# Design review: a minibinder against transcription elongation factor GreAB

Target, GreAB from Pseudomonadota (possibly a single domain of the protein): MSERPAIYVLDHDFDRLSAMLEKQPNGNATAEALLQELDRATLVETENLPAGTVTMNSLVHFKNEGNDAEYKLRLVYPRQPEADEEHVSVLAPAGAALLGLRVGDRIDWPLAGKKKLSLKIIHVTHVN

Starting design, a 64-residue minibinder: QSLKEYSSLFPKYMLIAENPEQAFQALLRAYAGRRPSKKDEREARRLFMSFMKKFYPEYVKEHQ

Predicted starting complex, target first:
Amino acid sequence: MSERPAIYVLDHDFDRLSAMLEKQPNGNATAEALLQELDRATLVETENLPAGTVTMNSLVHFKNEGNDAEYKLRLVYPRQPEADEEHVSVLAPAGAALLGLRVGDRIDWPLAGKKKLSLKIIHVTHVN
Amino acid sequence: QSLKEYSSLFPKYMLIAENPEQAFQALLRAYAGRRPSKKDEREARRLFMSFMKKFYPEYVKEHQ
Repeated sequence: MSERPAIYVLDHDFDRLSAMLEKQPNGNATAEALLQELDRATLVETENLPAGTVTMNSLVHFKNEGNDAEYKLRLVYPRQPEADEEHVSVLAPAGAALLGLRVGDRIDWPLAGKKKLSLKIIHVTHVN
Repeated sequence: QSLKEYSSLFPKYMLIAENPEQAFQALLRAYAGRRPSKKDEREARRLFMSFMKKFYPEYVKEHQ
């Protein structure tokens, strides 16, 4: 029995994420954790995606339960050279934790130094 | 941008960046624009490292 919510991932997101993750250097903890999440994911086609599921390119409204801060960010593939205020990379801790969750789900995501990131999904908007 | 506005961005950028150096580069751009002087870069890094020592002490220890 998993202590994390089930996640749903679109087939085409899975393919692109897998290819990206294969190219990551060994020892990247976020990439390794995301691989484990993808290994347990339920893969679906677009017409079968449950409502309110976080996908790549979704606009995600979520809450950091550790400090009650709320964010509204678009989940994206890694970009160079720096982060920006409107996007979260799937290789950032928050981004990796969000993928495949549904509105109302929460997750605890391990961080370095025995810290954890506790998130709750409030709303998801799929961008056309 | 004031030093208080710069420091207020640290928690958000630590969540959305892939690593602390990427977070710092975004914060440096917010602090000093696209072409920071060496002085601006040193000051911004000093403030960022102060934040990292306070809130991420184990990361700082492992990378020194």

The site on the target included strand residues Tyr71, Leu73, Val88, Ser89, Leu111, Lys115 and Leu117, helical Pro93 and Ala94, and an acidic loop containing Glu82, Ala83, Asp84 and Glu85. The starting binder met it mainly through its first helix, the following loop and its second helix.

All structures and binding effects described here were computed by a predictive model, not measured in a laboratory. Each design was made from, and compared with, the best one so far, called the incumbent.

## 1. Alanine in place of Ile16

Ile16, in the binder's first helix, rested against target Ala83 and Val88. With alanine introduced, the prediction was looser binding, and the starting design remained the incumbent. The variant could not be placed reliably on the target. A methyl group probably buried too little nonpolar surface to stand in for isoleucine.

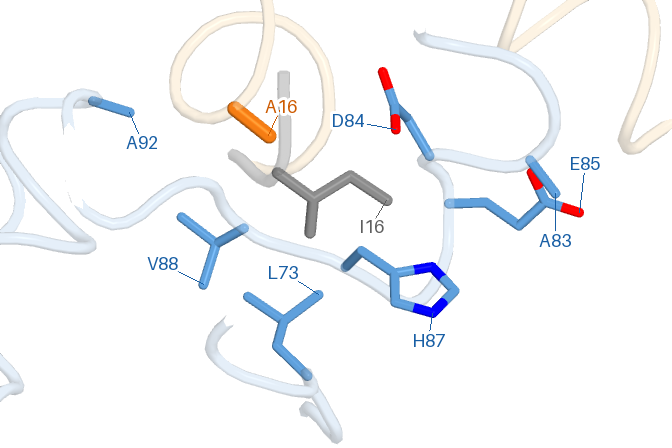
Alanine in place of Ile16 near target Ala83 and Val88, with the old side chain gray, the new one orange and target residues blue. In every panel, a dashed line is a polar contact in that particular model; the text follows the consensus of the predictions, so the two can differ.

## 2. Glutamate in place of Leu15, leucine in place of Ala17

The binder's first-helix Leu15 lay against target Tyr71 and Leu117 and shared a backbone hydrogen bond with Ala94. Binder Ala17, in the next loop, grazed target Ala83, Ala92 and Pro93. In silico, affinity declined relative to the incumbent, and the pair was dropped. No dependable arrangement emerged. Charge in a nonpolar patch or crowding at the loop could have been responsible.

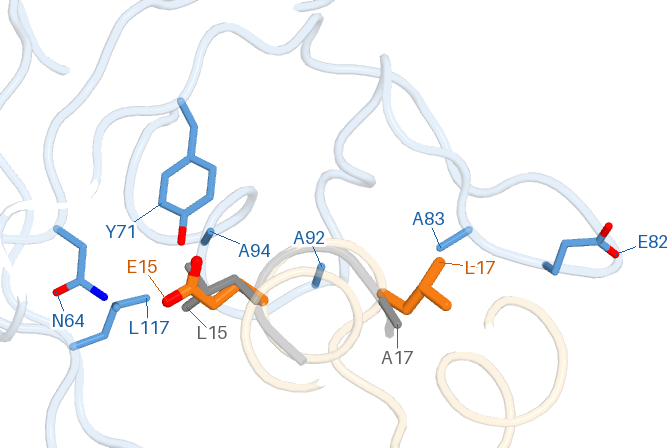
Glutamate in place of Leu15 and leucine in place of Ala17, overlaid on the earlier pose near target Tyr71, Ala83 and Leu117.

## 3. Alanine in place of Glu58

Glu58, in the binder's fourth helix, only brushed target Gly113. Model output for alanine showed essentially unaltered binding, and the incumbent stayed. The glutamate may have contributed little, although the variant's position on the target was too uncertain to support a structural explanation.

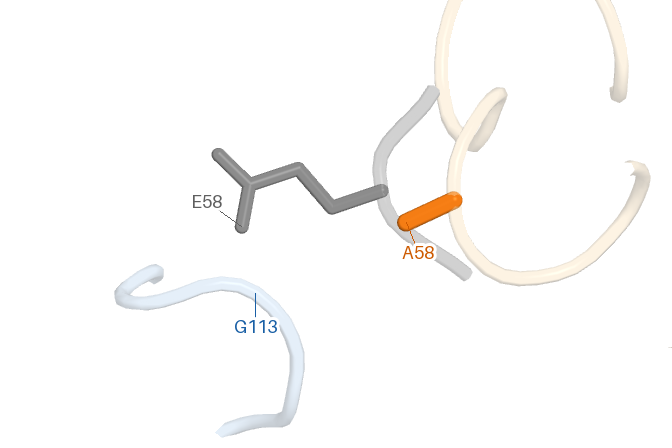
Alanine in place of Glu58, beside target Gly113.

## 4. Isoleucine in place of Leu15

This substitution moved the branch point of the binder side chain that met target Tyr71 and Leu117. Introducing it increased predicted affinity, and the design became the incumbent. Ile15 kept those contacts and the backbone hydrogen bond to target Ala94, while also packing against Ala94 and Leu111. Elsewhere, binder Tyr59 gained contact with target Ala112. Branching nearer the backbone apparently fitted this nonpolar patch more closely.

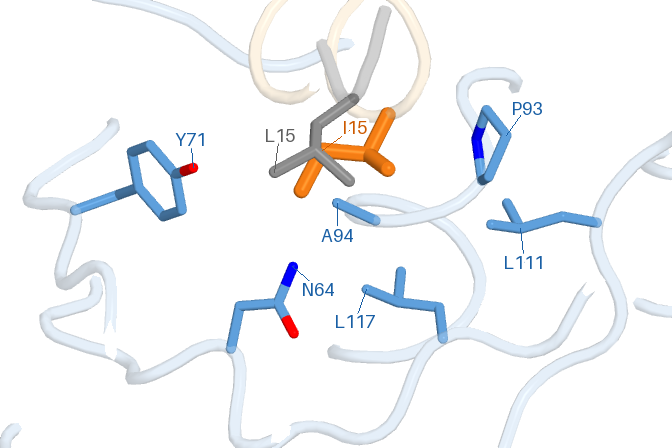
Isoleucine in place of Leu15, among target Tyr71, Ala94, Leu111 and Leu117.

## 5. Valine in place of Tyr13

Tyr13, in the binder's first helix, leaned on target Ala83. With valine there, modelled binding held about steady, and the substitution was not carried forward. Val13 had no persistent partner, but binder Leu9 now met target Glu85. Either that offset the loss, or the ring had added little in this background.

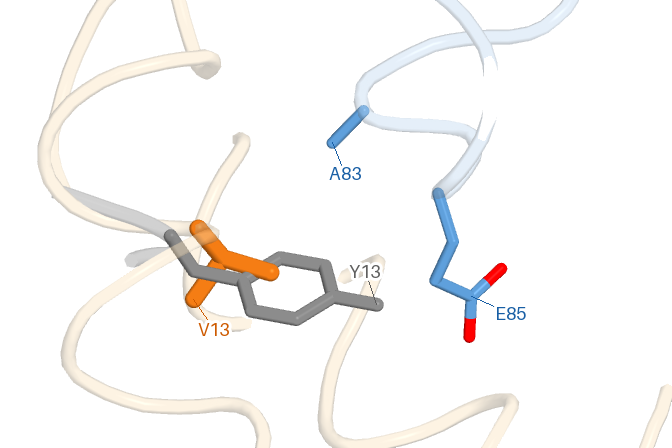
Valine in place of Tyr13, near target Ala83 and Glu85.

## 6. Leucine in place of Pro11, histidine in place of Gln25

In the binder, first-helix Pro11 lightly touched target Asn67, and second-helix Gln25 did the same with target Glu82. The variant's computed affinity fell far below the incumbent's, so neither substitution was kept. The model found no convincing placement for it. Such marginal contacts did not explain so large a loss, and neither change was tested alone.

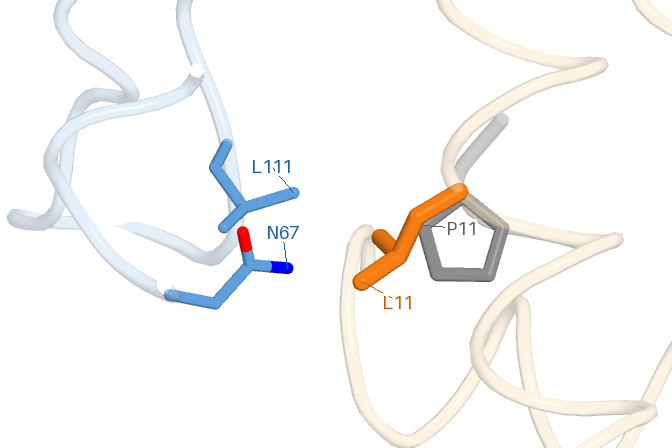
Leucine in place of Pro11, with target Asn67 and Leu111.

## 7. Arginine in place of Ile15

Binder Ile15 sat among target Tyr71, Ala94, Leu111 and Leu117. For arginine, the model reported severely impaired binding, and isoleucine was retained. The bound geometry was left unresolved. A long, charged side chain probably could not settle on this nonpolar surface, a reading consistent with the design that carried glutamate here.

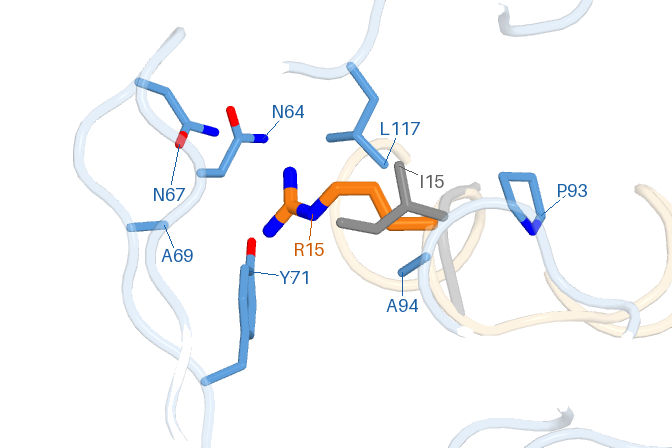
Arginine in place of Ile15, overlaid on the earlier pose near target Tyr71, Ala94 and Leu117.

## 8. Leucine in place of Ala26

Ala26, in the binder's second helix, contacted target Ala83. Introducing leucine raised predicted affinity, making this design the incumbent, with Ile15 carried along. Leu26 extended across target Ala83, Asp84 and Glu85. Binder Ile16 also reached target Glu85, while binder Ile15 parted from target Tyr71. Even an acidic loop offers nonpolar carbon atoms, and leucine likely covered more of them than alanine could.

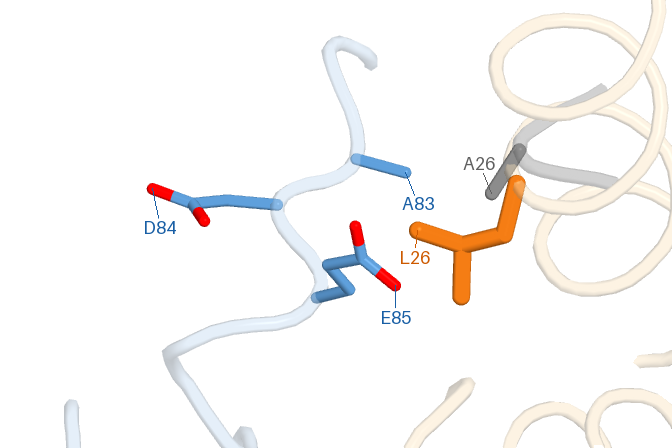
Leucine in place of Ala26, beside target Ala83, Asp84 and Glu85.

## 9. Lysine in place of Leu26

Binder Leu26 spanned target Ala83, Asp84 and Glu85. With positively charged lysine facing this loop, the prediction was much looser binding, and leucine stayed. Lys26 merely skimmed target Glu82. Binder Ile15 regained target Tyr71 but lost Ala94, backbone hydrogen bond included, and Leu111. Packing on the loop seemed to matter more than opposite charge here, and may have helped seat the first helix.

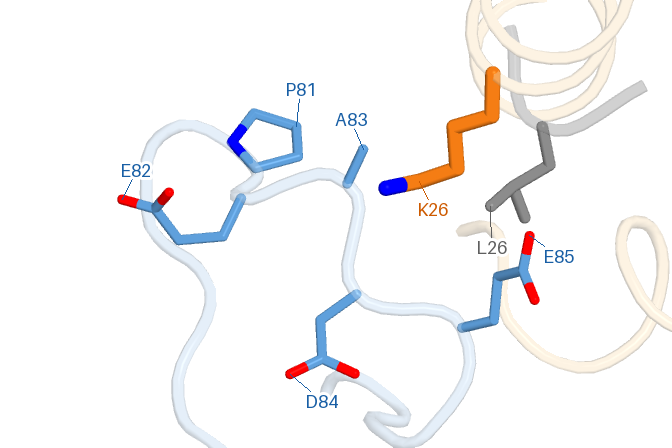
Lysine in place of Leu26, along the target stretch from Pro81 to Glu85.

## 10. Methionine in place of Ile16

In the incumbent, Ile16 nestled against target Leu73, Glu85 and Val88. In silico, the methionine variant's affinity declined, and it was set aside. The binder shifted, and Met16 kept only target Leu73. Hydrogen bonds from binder Lys12 and Tyr13 to target Glu85 disappeared, as did that from binder Ile15 to target Ala94. New contacts, including a salt bridge from binder Lys12 to target Glu86, apparently did not compensate. Flexible methionine may have located the helix less firmly in this background.

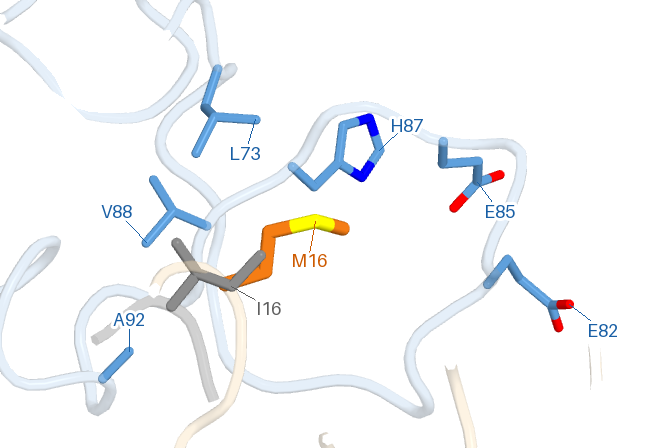
Methionine in place of Ile16, near target Leu73, Glu85 and Val88.

## 11. Glutamine in place of Pro11, threonine in place of Glu58

Binder Pro11 scarcely reached target Asn67, while binder Glu58 by now rested on target Gly113. Model output for the pair showed improved binding, and both joined Ile15 and Leu26 in the new incumbent. Gln11 hydrogen-bonded to target Asn67, and Thr58 maintained contact with target Gly113. The new bond, relief of proline's helical strain or removal of a negative charge could each have helped; the credit could not be divided.

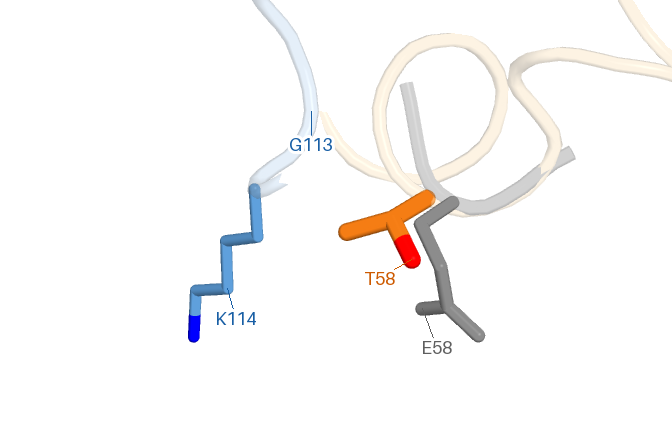
Threonine in place of Glu58, beside target Gly113 and Lys114.

## 12. Asparagine in place of Ile16, leucine in place of Glu18

Binder Ile16 touched target Leu73, Glu85 and Val88. Glu18, in the binder's adjoining loop, hydrogen-bonded to target Ser89 and lay against it and Leu91. Introducing both substitutions sharply decreased predicted affinity, and the incumbent stood. No trustworthy complex was obtained. Each change plausibly mismatched its surroundings, since asparagine made a nonpolar side chain polar and leucine's side chain could not hydrogen-bond.

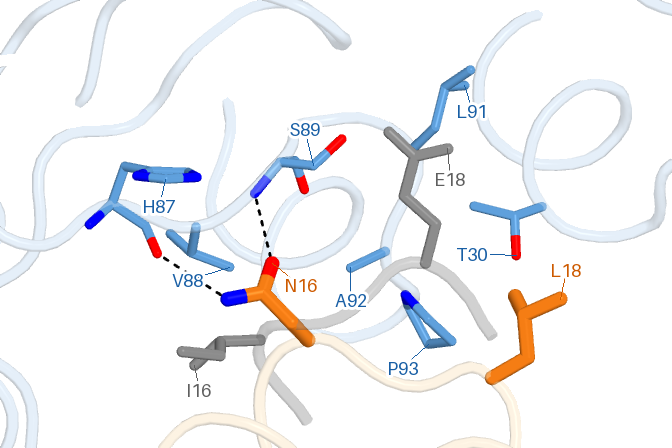
Asparagine in place of Ile16 and leucine in place of Glu18, near target Val88, Ser89 and Leu91.

## 13. Tyrosine in place of Ala17

The binder's loop residue Ala17 made only glancing contact with target Ala92 and Pro93. With tyrosine introduced, modelled binding was far looser, so alanine was kept. Tyr17 hardly met target Pro93, and binder Arg29 lost its salt bridge to target Glu82. The ring may have disturbed the binder's seating, though the contacts only partly explained the size of the drop.

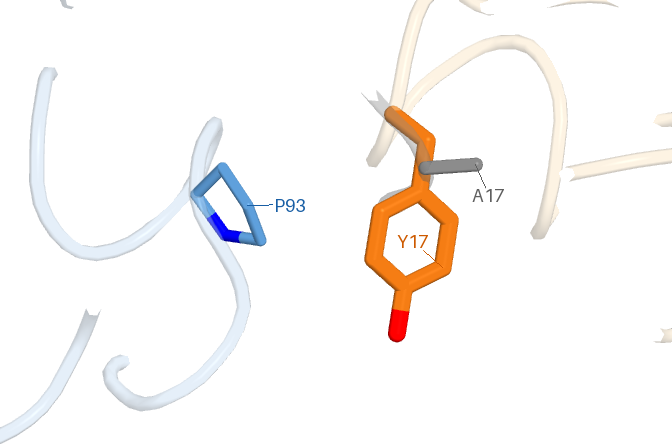
Tyrosine in place of Ala17 near target Pro93, with the old binder overlaid on the new pose.

## 14. Methionine in place of Ile16, phenylalanine in place of Leu26

Binder Ile16 met target Leu73, Glu85 and Val88, and binder Leu26 covered target Ala83 through Glu85. Computed affinity was on par with the incumbent, which was retained. Met16 held target Glu85 and Val88, Phe26 lay on target Ala83 and Asp84, and binder Ile15 recovered target Tyr71. Phenylalanine might have offset a cost of methionine, but binder positions 11 and 58 had also changed since design 10, which clouded that comparison.

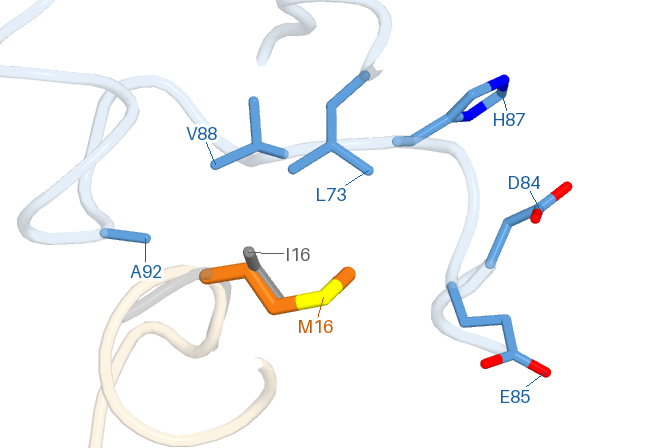
Methionine in place of Ile16, with target Leu73, Asp84, Glu85 and Val88.

## 15. Methionine in place of Ile16, tyrosine in place of Thr58

Binder Ile16 bore on target Leu73, Glu85 and Val88, and binder Thr58 on target Gly113. The model reported greatly impaired binding, and the pair was discarded. Tyr58 still touched target Gly113, but Met16 retained only target Leu73. As in design 10, the first helix lost its hydrogen bonds to target Glu85 and Ala94 and gained a salt bridge to Glu86. The recurrence suggested that methionine permitted a poorer seating, although tyrosine could have added to the loss.

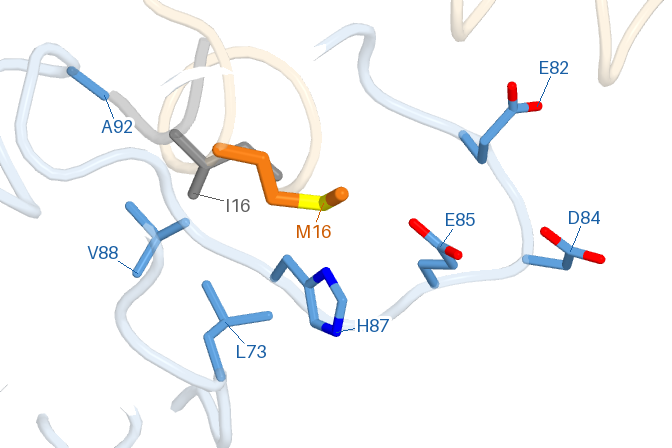
Methionine in place of Ile16, among target Leu73, Glu82, Glu85 and Val88.

## 16. Proline in place of Leu26, alanine in place of Arg34

Binder Leu26 lay across target Ala83 through Glu85, while the binder's loop residue Arg34 just reached target Glu82. Introducing the pair decreased predicted affinity, and neither was adopted. Pro26 contacted only target Ala83, and Ala34 had no lasting partner. Binder Gln22 and Gln25 gained contact with target Glu82, but binder Lys12 and Tyr13 lost hydrogen bonds to target Glu85. Proline's short reach and tendency to distort helices offered a likely cause, without excluding a role for the missing arginine.

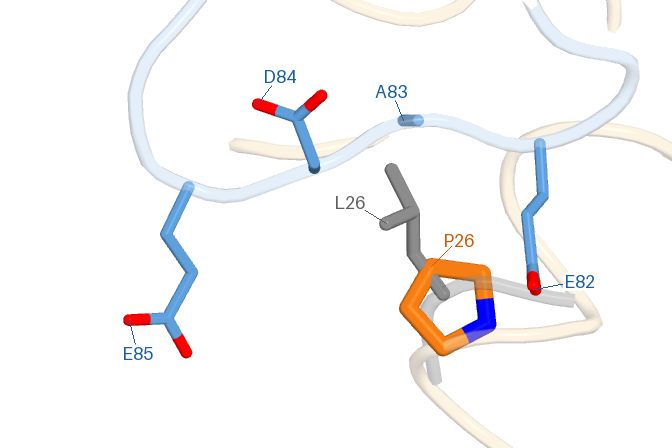
Proline in place of Leu26, along target Glu82, Ala83, Asp84 and Glu85.

## 17. Tyrosine in place of Ile16

This design put an aromatic ring where binder Ile16 met target Leu73, Glu85 and Val88. With it, the prediction was much looser binding, and the incumbent stayed. Tyr16 kept those partners, but binder Gln11 and Lys12 lost their hydrogen bonds to target Asn67 and the Glu85 backbone, respectively. Binder Ile15 also traded target Leu111 for Tyr71. The larger ring probably fitted only at its neighbours' expense.

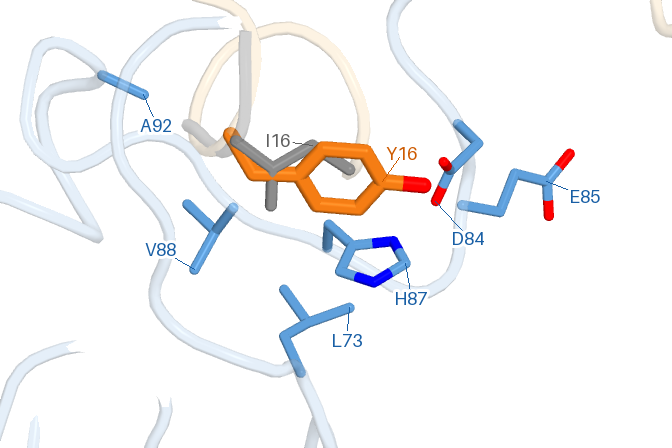
Tyrosine in place of Ile16, near target Leu73, Glu85 and Val88.

## 18. Threonine in place of Tyr56

Tyr56, in the loop before the binder's fourth helix, lay against target Lys115. In silico, the threonine variant's affinity dropped steeply, so tyrosine was retained. Thr56 made no consistent contact, and binder Ile15, Thr58 and Tyr59 came away from target Leu111, Gly113 and Ala112, respectively. The ring likely braced this whole edge of the interface.

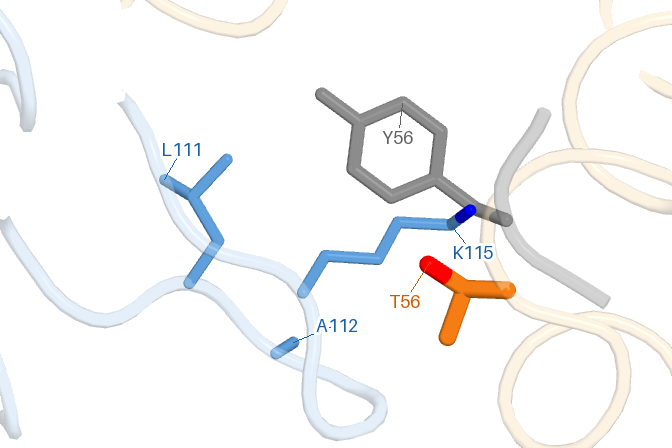
Threonine in place of Tyr56, with target Leu111, Ala112 and Lys115.

## 19. Leucine in place of Ile16

Binder Ile16, set against target Leu73, Glu85 and Val88, was exchanged for its isomer. Model output showed impaired binding, and the incumbent held. Leu16 kept target Leu73 and Val88 but touched Tyr71 instead of Glu85. Binder Gln11 lost its hydrogen bond to target Asn67, binder Lys12 its bond to the target Glu85 backbone, and binder Arg29 its salt bridge to target Glu82. With size unchanged, side-chain shape was the probable cause.

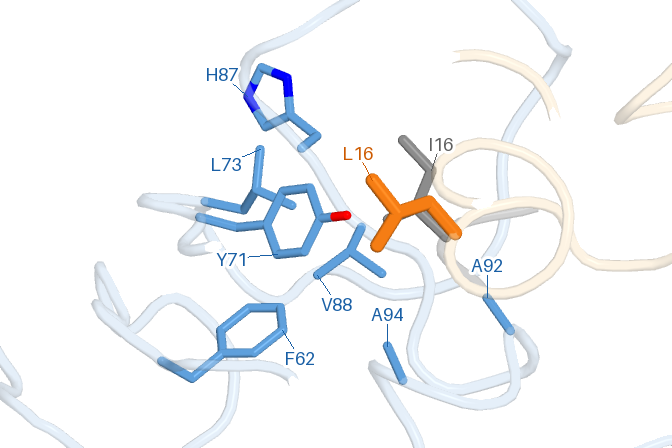
Leucine in place of Ile16, among target Tyr71, Leu73 and Val88.

## The best design and what the target wants

The highest-ranked design had this sequence: QSLKEYSSLFQKYMIIAENPEQAFQLLLRAYAGRRPSKKDEREARRLFMSFMKKFYPTYVKEHQ

It carried glutamine in place of Pro11, isoleucine in place of Leu15, leucine in place of Ala26 and threonine in place of Glu58. Its predicted binding was far better than the starting design's, and its interface was modelled with confidence.

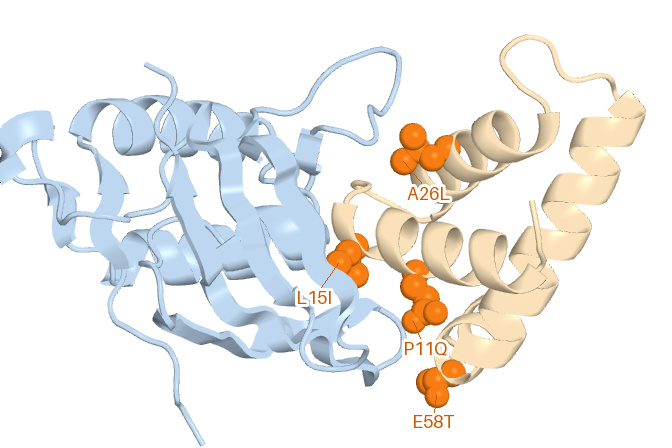
The final complex, with the target pale blue, the binder pale orange and side chains that differ from the start as orange spheres.

The predictions favored isoleucine at both binder positions 15 and 16. Ile15 fitted target Ala94, Leu111 and Leu117 and shared a backbone hydrogen bond with Ala94, while binder Ile16 fitted target Leu73, Glu85 and Val88. Even leucine ranked lower at either position. At binder position 26 they favored a sizeable nonpolar side chain across the target's acidic loop, with leucine best supported and phenylalanine a possibility. They also favored keeping the binder's Tyr56 ring against target Lys115, beside binder Thr58 and Tyr59 on target Gly113 and Ala112.

Polar contacts surrounded this packing in the favored design: binder Gln11 with target Asn67, binder Lys12 and Tyr13 with target Glu85, binder Glu18 with target Ser89, binder Arg29 with target Glu82, and the binder's Phe55 backbone with target Lys115. Their individual worth was not established, but lower-ranked designs often lost some of them.

On the binder, the predictions argued against charge at position 15, lysine at 26, a smaller or aromatic side chain at 16, a bulky ring at 17 and a small polar residue at 56. Methionine at 16 at best broke even, and proline at 26 was suspect, though tested only in a pair. Overall, they favored nonpolar side chains shaped to fit the site while leaving the surrounding hydrogen bonds intact.